How does an antibody hold a surface that is partly a greasy, loose tail and partly a strand with backbone groups to pair? That was the problem posed by this site on the eukaryotic small nuclear ribonucleoprotein F: hydrophobic side chains to cover, with polar groups close by that would need partners if buried.

Here was the target: MSFVPVNPKPFLQGLIGKPVLVRLKWGQEYKGTLQSVDSYMNLQLLNAEELVDGVKTGDLGEILIRCNNVLWVGESTV

And here was the starting antibody Fv: VH: EVQLLESGGGVVQPGGSLRLSCAASGFEFKYYDMNWVRQAPGRGLEWVSAITSSGDSTYYADSVKGRFTISRDNSKNTLYLQMNSLRAEDTAVYYCAKGLFPGYIWAITSSLDYWGQGTLVTVSS VL: DIVMTQSPLSLPVTPGEPASISCRSSQSVTFNDDNNLLDWYLQKPGQSPQLLIYLADLRASGVPDRFSGSGSGTDFTLKISRVEAEDVGVYYCMQSLQLPYTFGQGTRLEIK

A model of the two together, with the target as the first chain:
């Protein structure tokens, strides 16, 4: 829910261990297993893939996504 | 294409009631948070109410709490605003507006990307 | 409530020239020190509002690149690099950091 929480940490912590899709403000998407969420809401993904315009552009392995780049996060349907 | 069509506006006396509807098409209505925003004649915009995609949570501006009830019927792709105990200051064009992102994800913003054409409510004695 | 204050309230512009609209909030509209929850809307004559800019500087789909947003914290600016006749209308800023969402009072852009 995007209406009220200043800090979305409980939602993100509920996704730890699950496949997630992360959309950046700049158009890239990253699909991977959410490993951790730090106190700054930075996201660690395992087995991450990069997608641009819906097309896979690379396998990145383990990545850290800075919170200030994130547009949205959701559980991946696949 | 996204379309939002409000209806149910009209002229009513102070203390009266009206029910507004907003018919939605062109997107998966059940996945999006919805809002009512009003605009008094010749005036600016005022957020009135919001409802989550599932309907589980509702929110109201203080000026309408206890008098207005937002609801939705996802099987009919329709948003509602029940307005009771209407006052002269409730006179406005009422818009329904769609949240930019689906309500089942966490998104950084709650921007309103599509607005209906509005329906006029006039409260006068 | 967060009060949003726009200036100028009326902005006559010659077509082809730039325009700039200011929006100031009574308190910071920054989420988690990183994101400015500030939108810009345009209401053309006789129409409903349309989203132009969200997160202070991201253009909504279909918005021409002559529109740009900037600013942070409490001070924000919408710029139109070259005003066209179709840009006439009232521009509103809105904060979405906290409920109730609040709008600025509007800036009427007119062709002189």
């Amino acid at each position: 829910m995007s209406f009220v929480p200043v800090n979305p940490k409980p939602f993100l912590q509920g996704l730890i261990g699950k496949p997630v899709l992360v959309r950046l403000k700049w158009g890239q998407e990253y699909k991977g297993t959410l490993q951790s969420v730090d106190s700054y809401m930075n996201l660690q993904l395992l087995n991450a893939e990069e997608l641009v315009d819906g097309v896979k552009t690379g396998d990145l392995g383990e990545i850290l996504i800075r919170c200030n780049n994130v547009l949205w996060v959701g559980e991946s349907t696949v | 294409e996204v379309q939002l069509l409000e209806s149910g506006g009209g002229v009513v006396q102070p203390g009266g009631s009206l029910r507004l509807s907003c018919a939605a098409s062109g997107f998966e209505f059940k996945y999006y948070d919805m809002n009512w925003v009003r605009q008094a004649p010749g005036r600016g915009l005022e957020w009135v109410s919001a409802i989550t995609s599932s309907g589980d949570s509702t929110y109201y501006a203080d000026s309408v709490k206890g008098r207005f009830t937002i609801s939705r019927d996802n099987s009919k792709n329709t948003l509602y605003l029940q307005m009771n105990s209407l006052r002269a200051e409730d006179t406005a064009v009422y818009y329904c507006a769609k949240g930019l992102f689906p309500g089942y994800i966490w998104a950084i913003t709650s921007s309103l990307d599509y607005w209906g054409q509005g329906t006029l409510v006039t409260v006068s004695s | 409530d967060i009060v949003m204050t726009q200036s100028p309230l009326s902005l006559p512009v010659t077509p082809g020239e730039p325009a700039s609209i200011s929006c100031r909030s009574s308190q910071s509209v920054t989420f988690n020190d990183d994101n400015n929850l500030l939108d810009w809307y345009l209401q053309k004559p006789g129409q409903s509002p349309q989203l132009l800019i969200y997160l202070a500087d991201l253009r909504a789909s279909g918005v021409p690149d002559r529109f740009s947003g900037s600013g942070s914290g409490t001070d924000f600016t919408l710029k139109i690099s070259r005003v066209e006749a179709e840009d006439v209308g009232v521009y509103y800023c809105m904060q979405s950091l906290q409920l109730p969402y609040t709008f600025g009072q509007g800036t009427r852009l007119e062709i002189k």

I'll mark heavy-chain residues H: and light-chain residues L:, leave target residues unprefixed, and number each chain sequentially. Nothing was measured: the structures were predicted, and each effect came from comparing the modelled interfaces. Every round started from the best design so far, the working design, and only improvements were carried forward.

## Round 1: H:T52

We began with H:T52->S, and the modelled interface held level. In CDR-H2, threonine had rested against F3 in the target's N-terminal tail. Serine, a methyl shorter, only grazed it, and the contacts of H:Y59 with V4 and L:Y101 with F3 also lapsed, apparently at little cost.

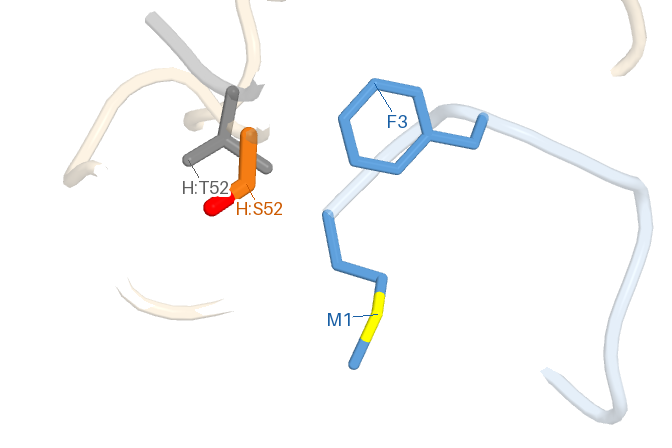
H:T52->S beside target M1 and F3, with the old side chain gray, the new one orange and the target blue. The close-ups each come from a single predicted structure, whose polar contacts are dashed; a bond that most other predictions lack is treated as absent in the text.

## Round 2: H:Y104 and L:L55

H:Y104->V + L:L55->Q gave a predicted loss. The tyrosine had brushed F11 on the target's helix, and the leucine had lain against K25. The model couldn't place the mutant reliably, so this round alone implicated neither mutation in particular.

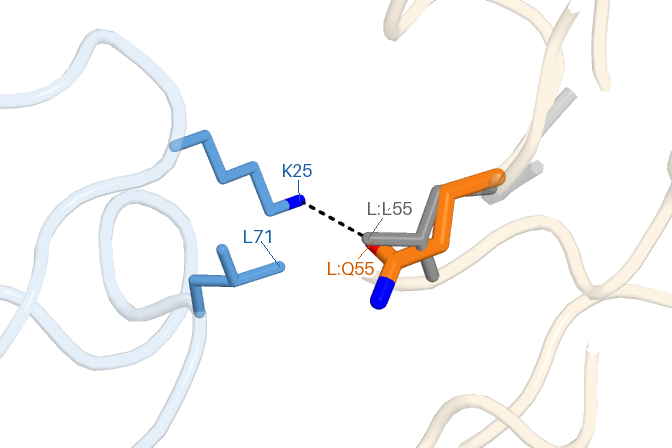
L:L55->Q near target K25 and L71.

## Round 3: L:L55

With L:L55->Q alone, the modelled interface deteriorated too, again without a dependable arrangement. Why would a CDR-L2 leucine suit K25? Lysine has a long hydrocarbon stem beneath its charge, and leucine probably covered it better than polar glutamine could.

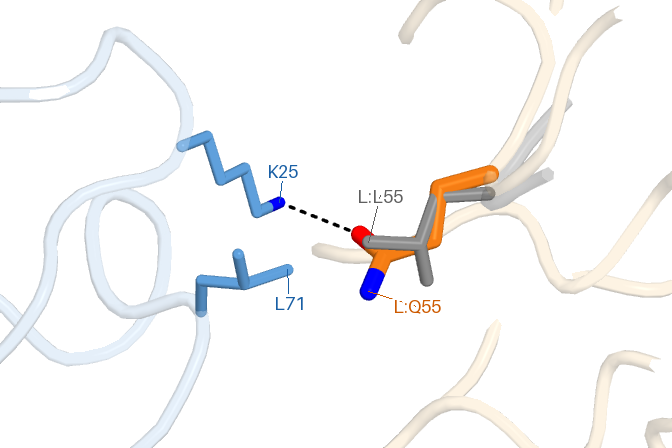
L:L55->Q on its own, with target K25 and L71.

## Round 4: L:D34

L:D34->E made no appreciable predicted difference. The longer acid in CDR-L1 kept aspartate's contact with N68 and reached R66 to form a salt bridge. Perhaps the cost of shedding water offset that attraction.

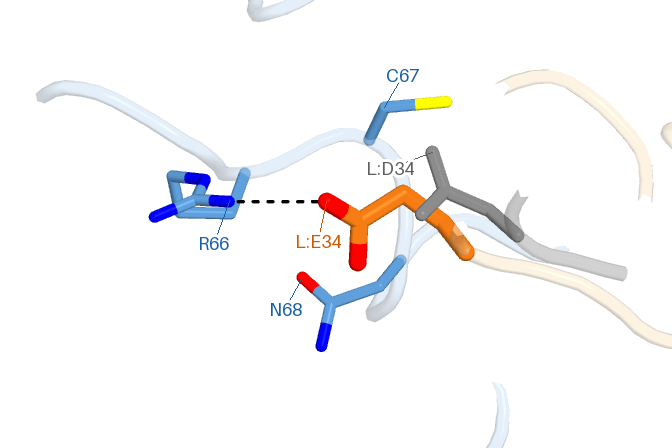
L:D34->E with target R66, C67 and N68.

## Round 5: H:D33 and H:T109

After H:D33->Y + H:T109->N, the antibody was less likely to bind, by the model. The CDR-H1 aspartate had sat against F3, while the CDR-H3 threonine skimmed S2. Tyrosine may have crowded the tail, but there was no trustworthy structure to check.

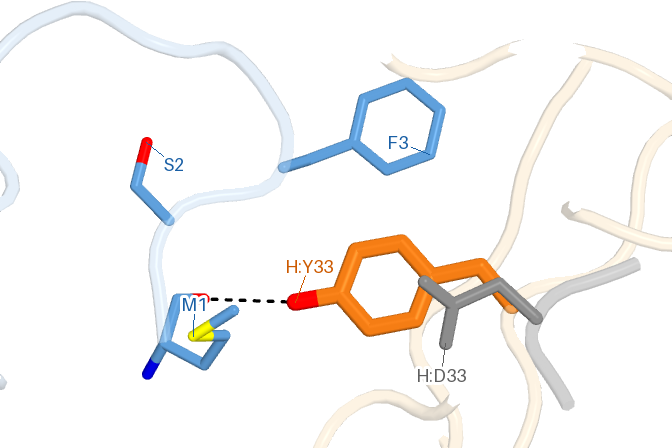
H:D33->Y beside target M1, S2 and F3.

## Round 6: H:Y59 and L:F31

For H:Y59->V + L:F31->L, the predicted effect was neutral. Valine kept tyrosine's contact with F3 but lost V4. Leucine only brushed P5 and V6, where phenylalanine had pressed on V6, and L:Y101 let go of F3. Neither replaced ring seemed essential.

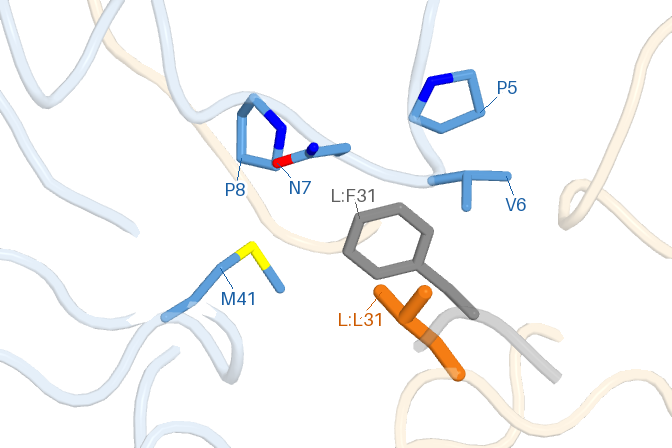
L:F31->L near target P5, V6, N7 and P8.

## Round 7: H:F101 and L:L99

The H:F101->Y + L:L99->M variant was expected to be a weaker binder. Phenylalanine had covered L71 and W72 on the strand, and leucine had met V4. A hydroxyl might have been unwelcome on that nonpolar patch, though two mutations and an uncertain complex left the cause open.

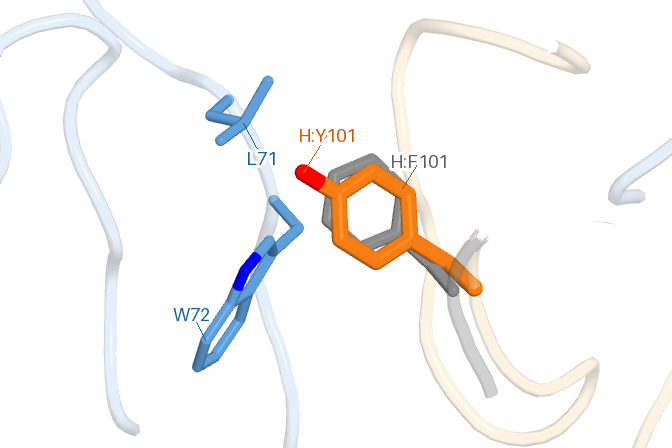
H:F101->Y against target L71 and W72.

## Round 8: H:D33

H:D33->L left the prediction about where it was. You might have expected leucine to suit F3 better than aspartate did, yet it found no lasting contact. Elsewhere, H:I105 picked up V73 and H:Y59 lost V4, possibly an even trade.

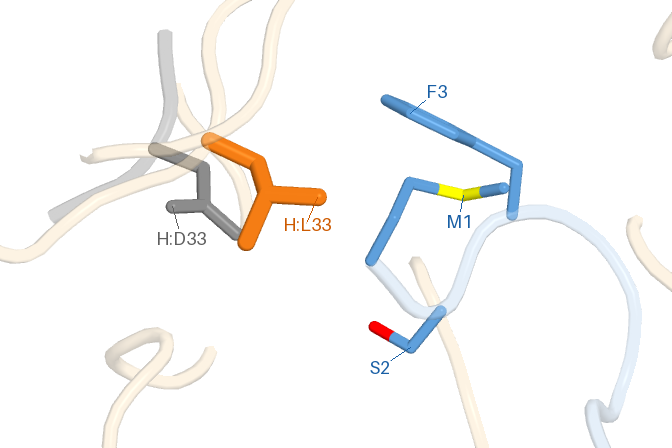
H:D33->L beside target M1, S2 and F3.

## Round 9: H:I105

With H:I105->R, the modelled interface improved, and arginine entered the working design. This CDR-H3 position had touched W72 and G74; now it lay along W72 and V73. Arginine's long stem and flat, charged tip can suit a tryptophan neighbour, but that small contact shift didn't establish the reason.

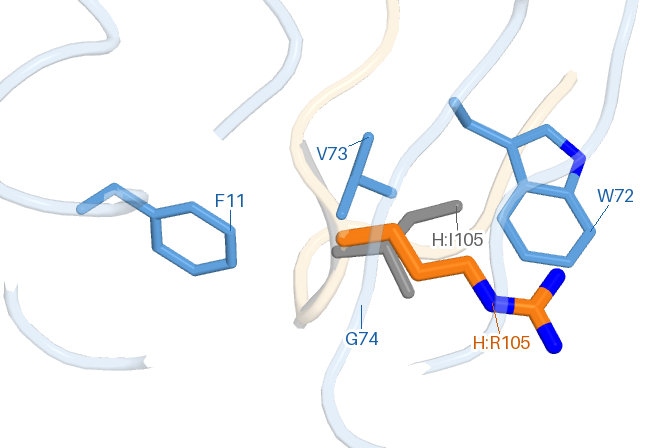
H:I105->R with target F11, W72, V73 and G74.

## Round 10: H:G103 and H:R105

H:G103->R + H:R105->V had a negative predicted effect. Valine retained W72 and V73 and added G74. At H:103, however, glycine's backbone hydrogen bond with M1 gave way to arginine leaning on P5 and V6, and H:S110 lost its bond to the S2 backbone. I'd suspect a displaced tail, without excluding the valine.

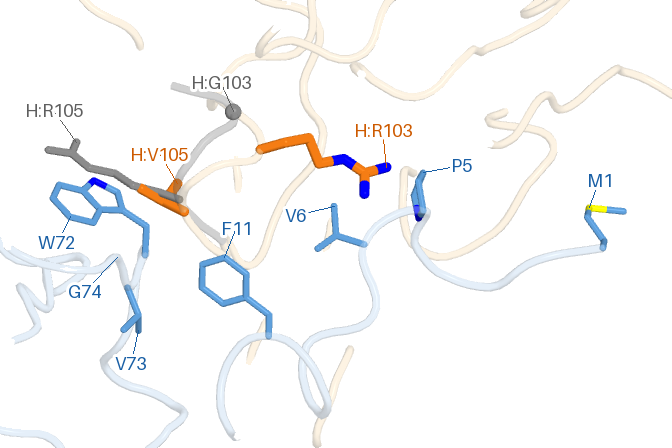
H:G103->R + H:R105->V among target M1, P5, V6, W72, V73 and G74.

## Round 11: H:T109 and L:L97

Next came H:T109->V + L:L97->W, a predicted loss. Neither residue at H:109 engaged the target steadily, while tryptophan in CDR-L3 settled onto P5, which leucine had hardly reached. The contacts didn't explain this one.

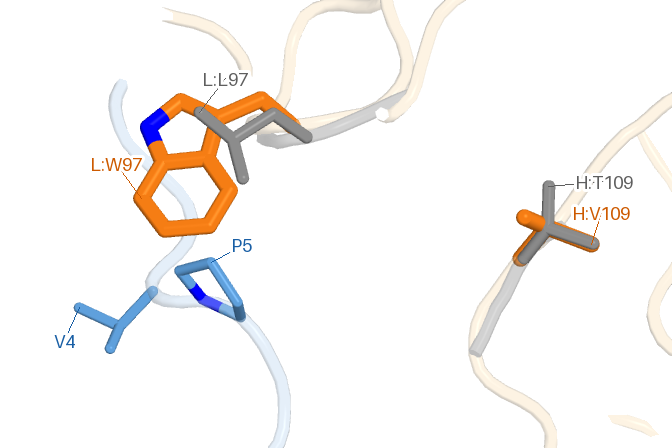
H:T109->V + L:L97->W with target V4 and P5.

## Round 12: H:A50 and H:S110

Under H:A50->M + H:S110->T, the modelled interface deteriorated. Alanine had touched F3 and serine had hydrogen-bonded to the S2 backbone; both replacements merely grazed V4. Although L:L99 gained V4, H:D33 and L:Y101 lost F3, suggesting that extra bulk had pushed the ring from its pocket.

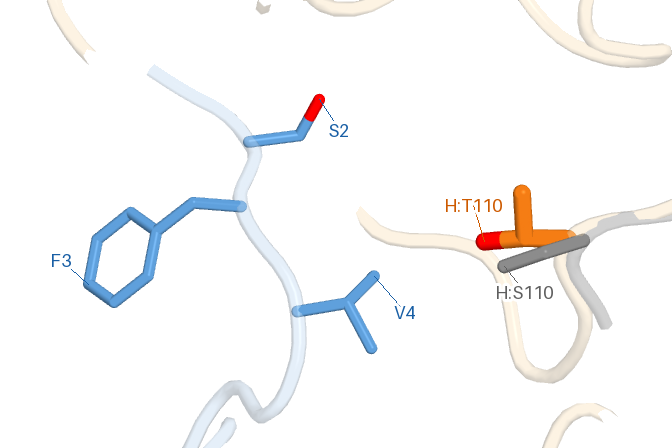
H:S110->T near target S2, F3 and V4.

## Round 13: H:R105 and L:F31

H:R105->L + L:F31->M was, by the model, about as likely to bind as the working design. Leucine kept W72 but dropped V73, and methionine gave up the contact that phenylalanine by then made with P5. Arginine stayed, though its charge looked dispensable.

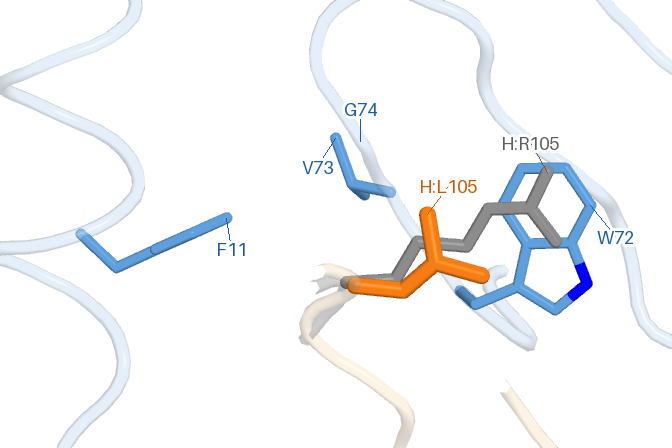
H:R105->L with target F11, W72, V73 and G74.

## Round 14: H:Y104 and L:D34

For H:Y104->W + L:D34->N, the predicted effect was negative. Tryptophan skimmed F11 as tyrosine had, adding only glancing touches on G74 and E75, while asparagine preserved the N68 contact. Either the added bulk or the lost charge could have mattered.

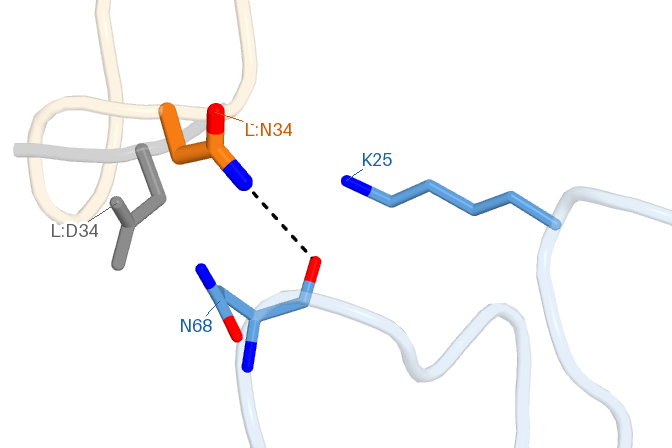
L:D34->N near target K25 and N68.

## Round 15: H:T52

H:T52->S returned, now alongside H:R105, and brought neither a predicted gain nor a loss. Serine left F3 and faintly touched S2, while L:L99 gained V4. Once again, threonine's methyl seemed to matter little.

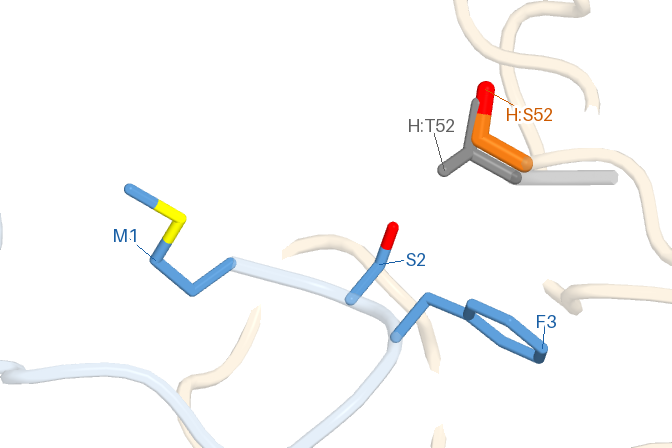
H:T52->S beside target M1, S2 and F3.

## Round 16: H:I108 and L:Y101

H:I108->L + L:Y101->R produced a large predicted gain, and both joined the working design. Leucine preserved isoleucine's packing and backbone hydrogen bond with L71. In CDR-L3, arginine lay against F3 as tyrosine had, but also hydrogen-bonded to its backbone. H:W106 gained a bond to the V6 backbone and contact with V73, while H:S110 released S2. Better anchoring of the tail was a plausible cause, but neither mutation was tried alone.

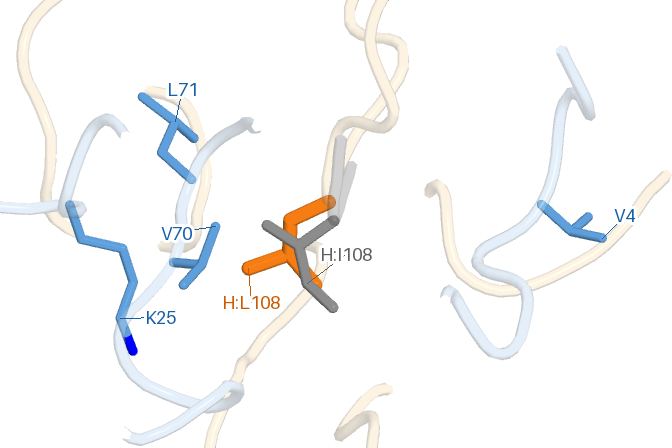
H:I108->L with target V4, K25, V70 and L71.

## Round 17: H:A107 and H:T109

H:A107->F + H:T109->S was expected to be a far weaker binder. Alanine had lightly touched M1, L71 and W72, and threonine had no regular partner. No convincing complex emerged. Perhaps a ring between H:W106 and H:L108 disrupted their strand pairing, although every pair that altered H:T109 also fared worse.

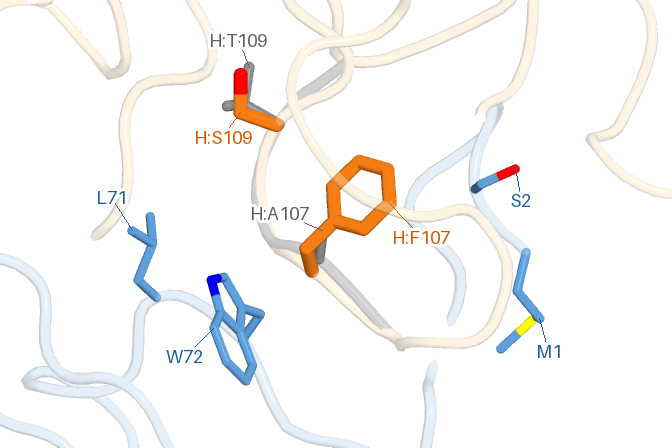
H:A107->F + H:T109->S near target M1, S2, L71 and W72.

## What the predictions favored

The best design carried H:I105->R + H:I108->L + L:Y101->R. Its modelled interface was far better than the starting one, though predicted with only moderate confidence.

Here was its sequence: VH: EVQLLESGGGVVQPGGSLRLSCAASGFEFKYYDMNWVRQAPGRGLEWVSAITSSGDSTYYADSVKGRFTISRDNSKNTLYLQMNSLRAEDTAVYYCAKGLFPGYRWALTSSLDYWGQGTLVTVSS VL: DIVMTQSPLSLPVTPGEPASISCRSSQSVTFNDDNNLLDWYLQKPGQSPQLLIYLADLRASGVPDRFSGSGSGTDFTLKISRVEAEDVGVYYCMQSLQLPRTFGQGTRLEIK

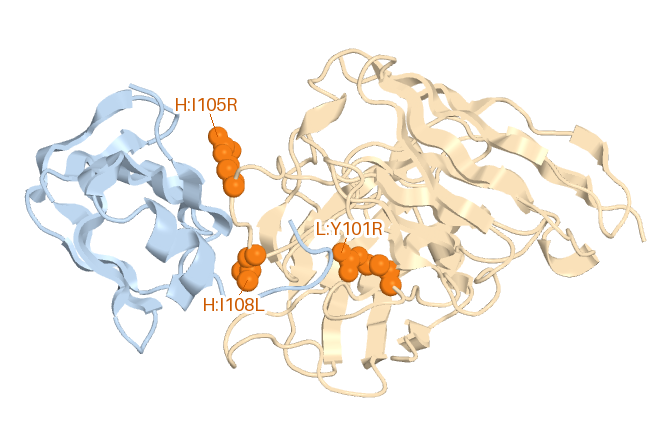
The final complex, with the target pale blue, the antibody pale orange and the mutated side chains as orange spheres.

So what did this target want? Along the strand, the predictions favored a CDR-H3 that paired backbone to backbone, H:W106 with V73 and H:L108 with L71. Hydrophobic side chains accompanied that pairing: H:W106 reached P8 and F11, and H:F101 covered L71 and W72. Arginine suited H:105 beside W72, with leucine apparently tolerated.

At the tail, they favored room for F3, with small H:A50 lining its pocket and L:R101, introduced together with H:L108, bonding to its backbone. Near K25, they preferred leucine to glutamine at L:55. H:52, H:59 and L:31 accepted the substitutions tried.

The things to avoid were less certain, because most came in pairs, but larger residues at H:50, H:103 and H:107 each accompanied a predicted loss. The model favored keeping those positions small, and an extra salt bridge or bigger ring was no guarantee of a gain.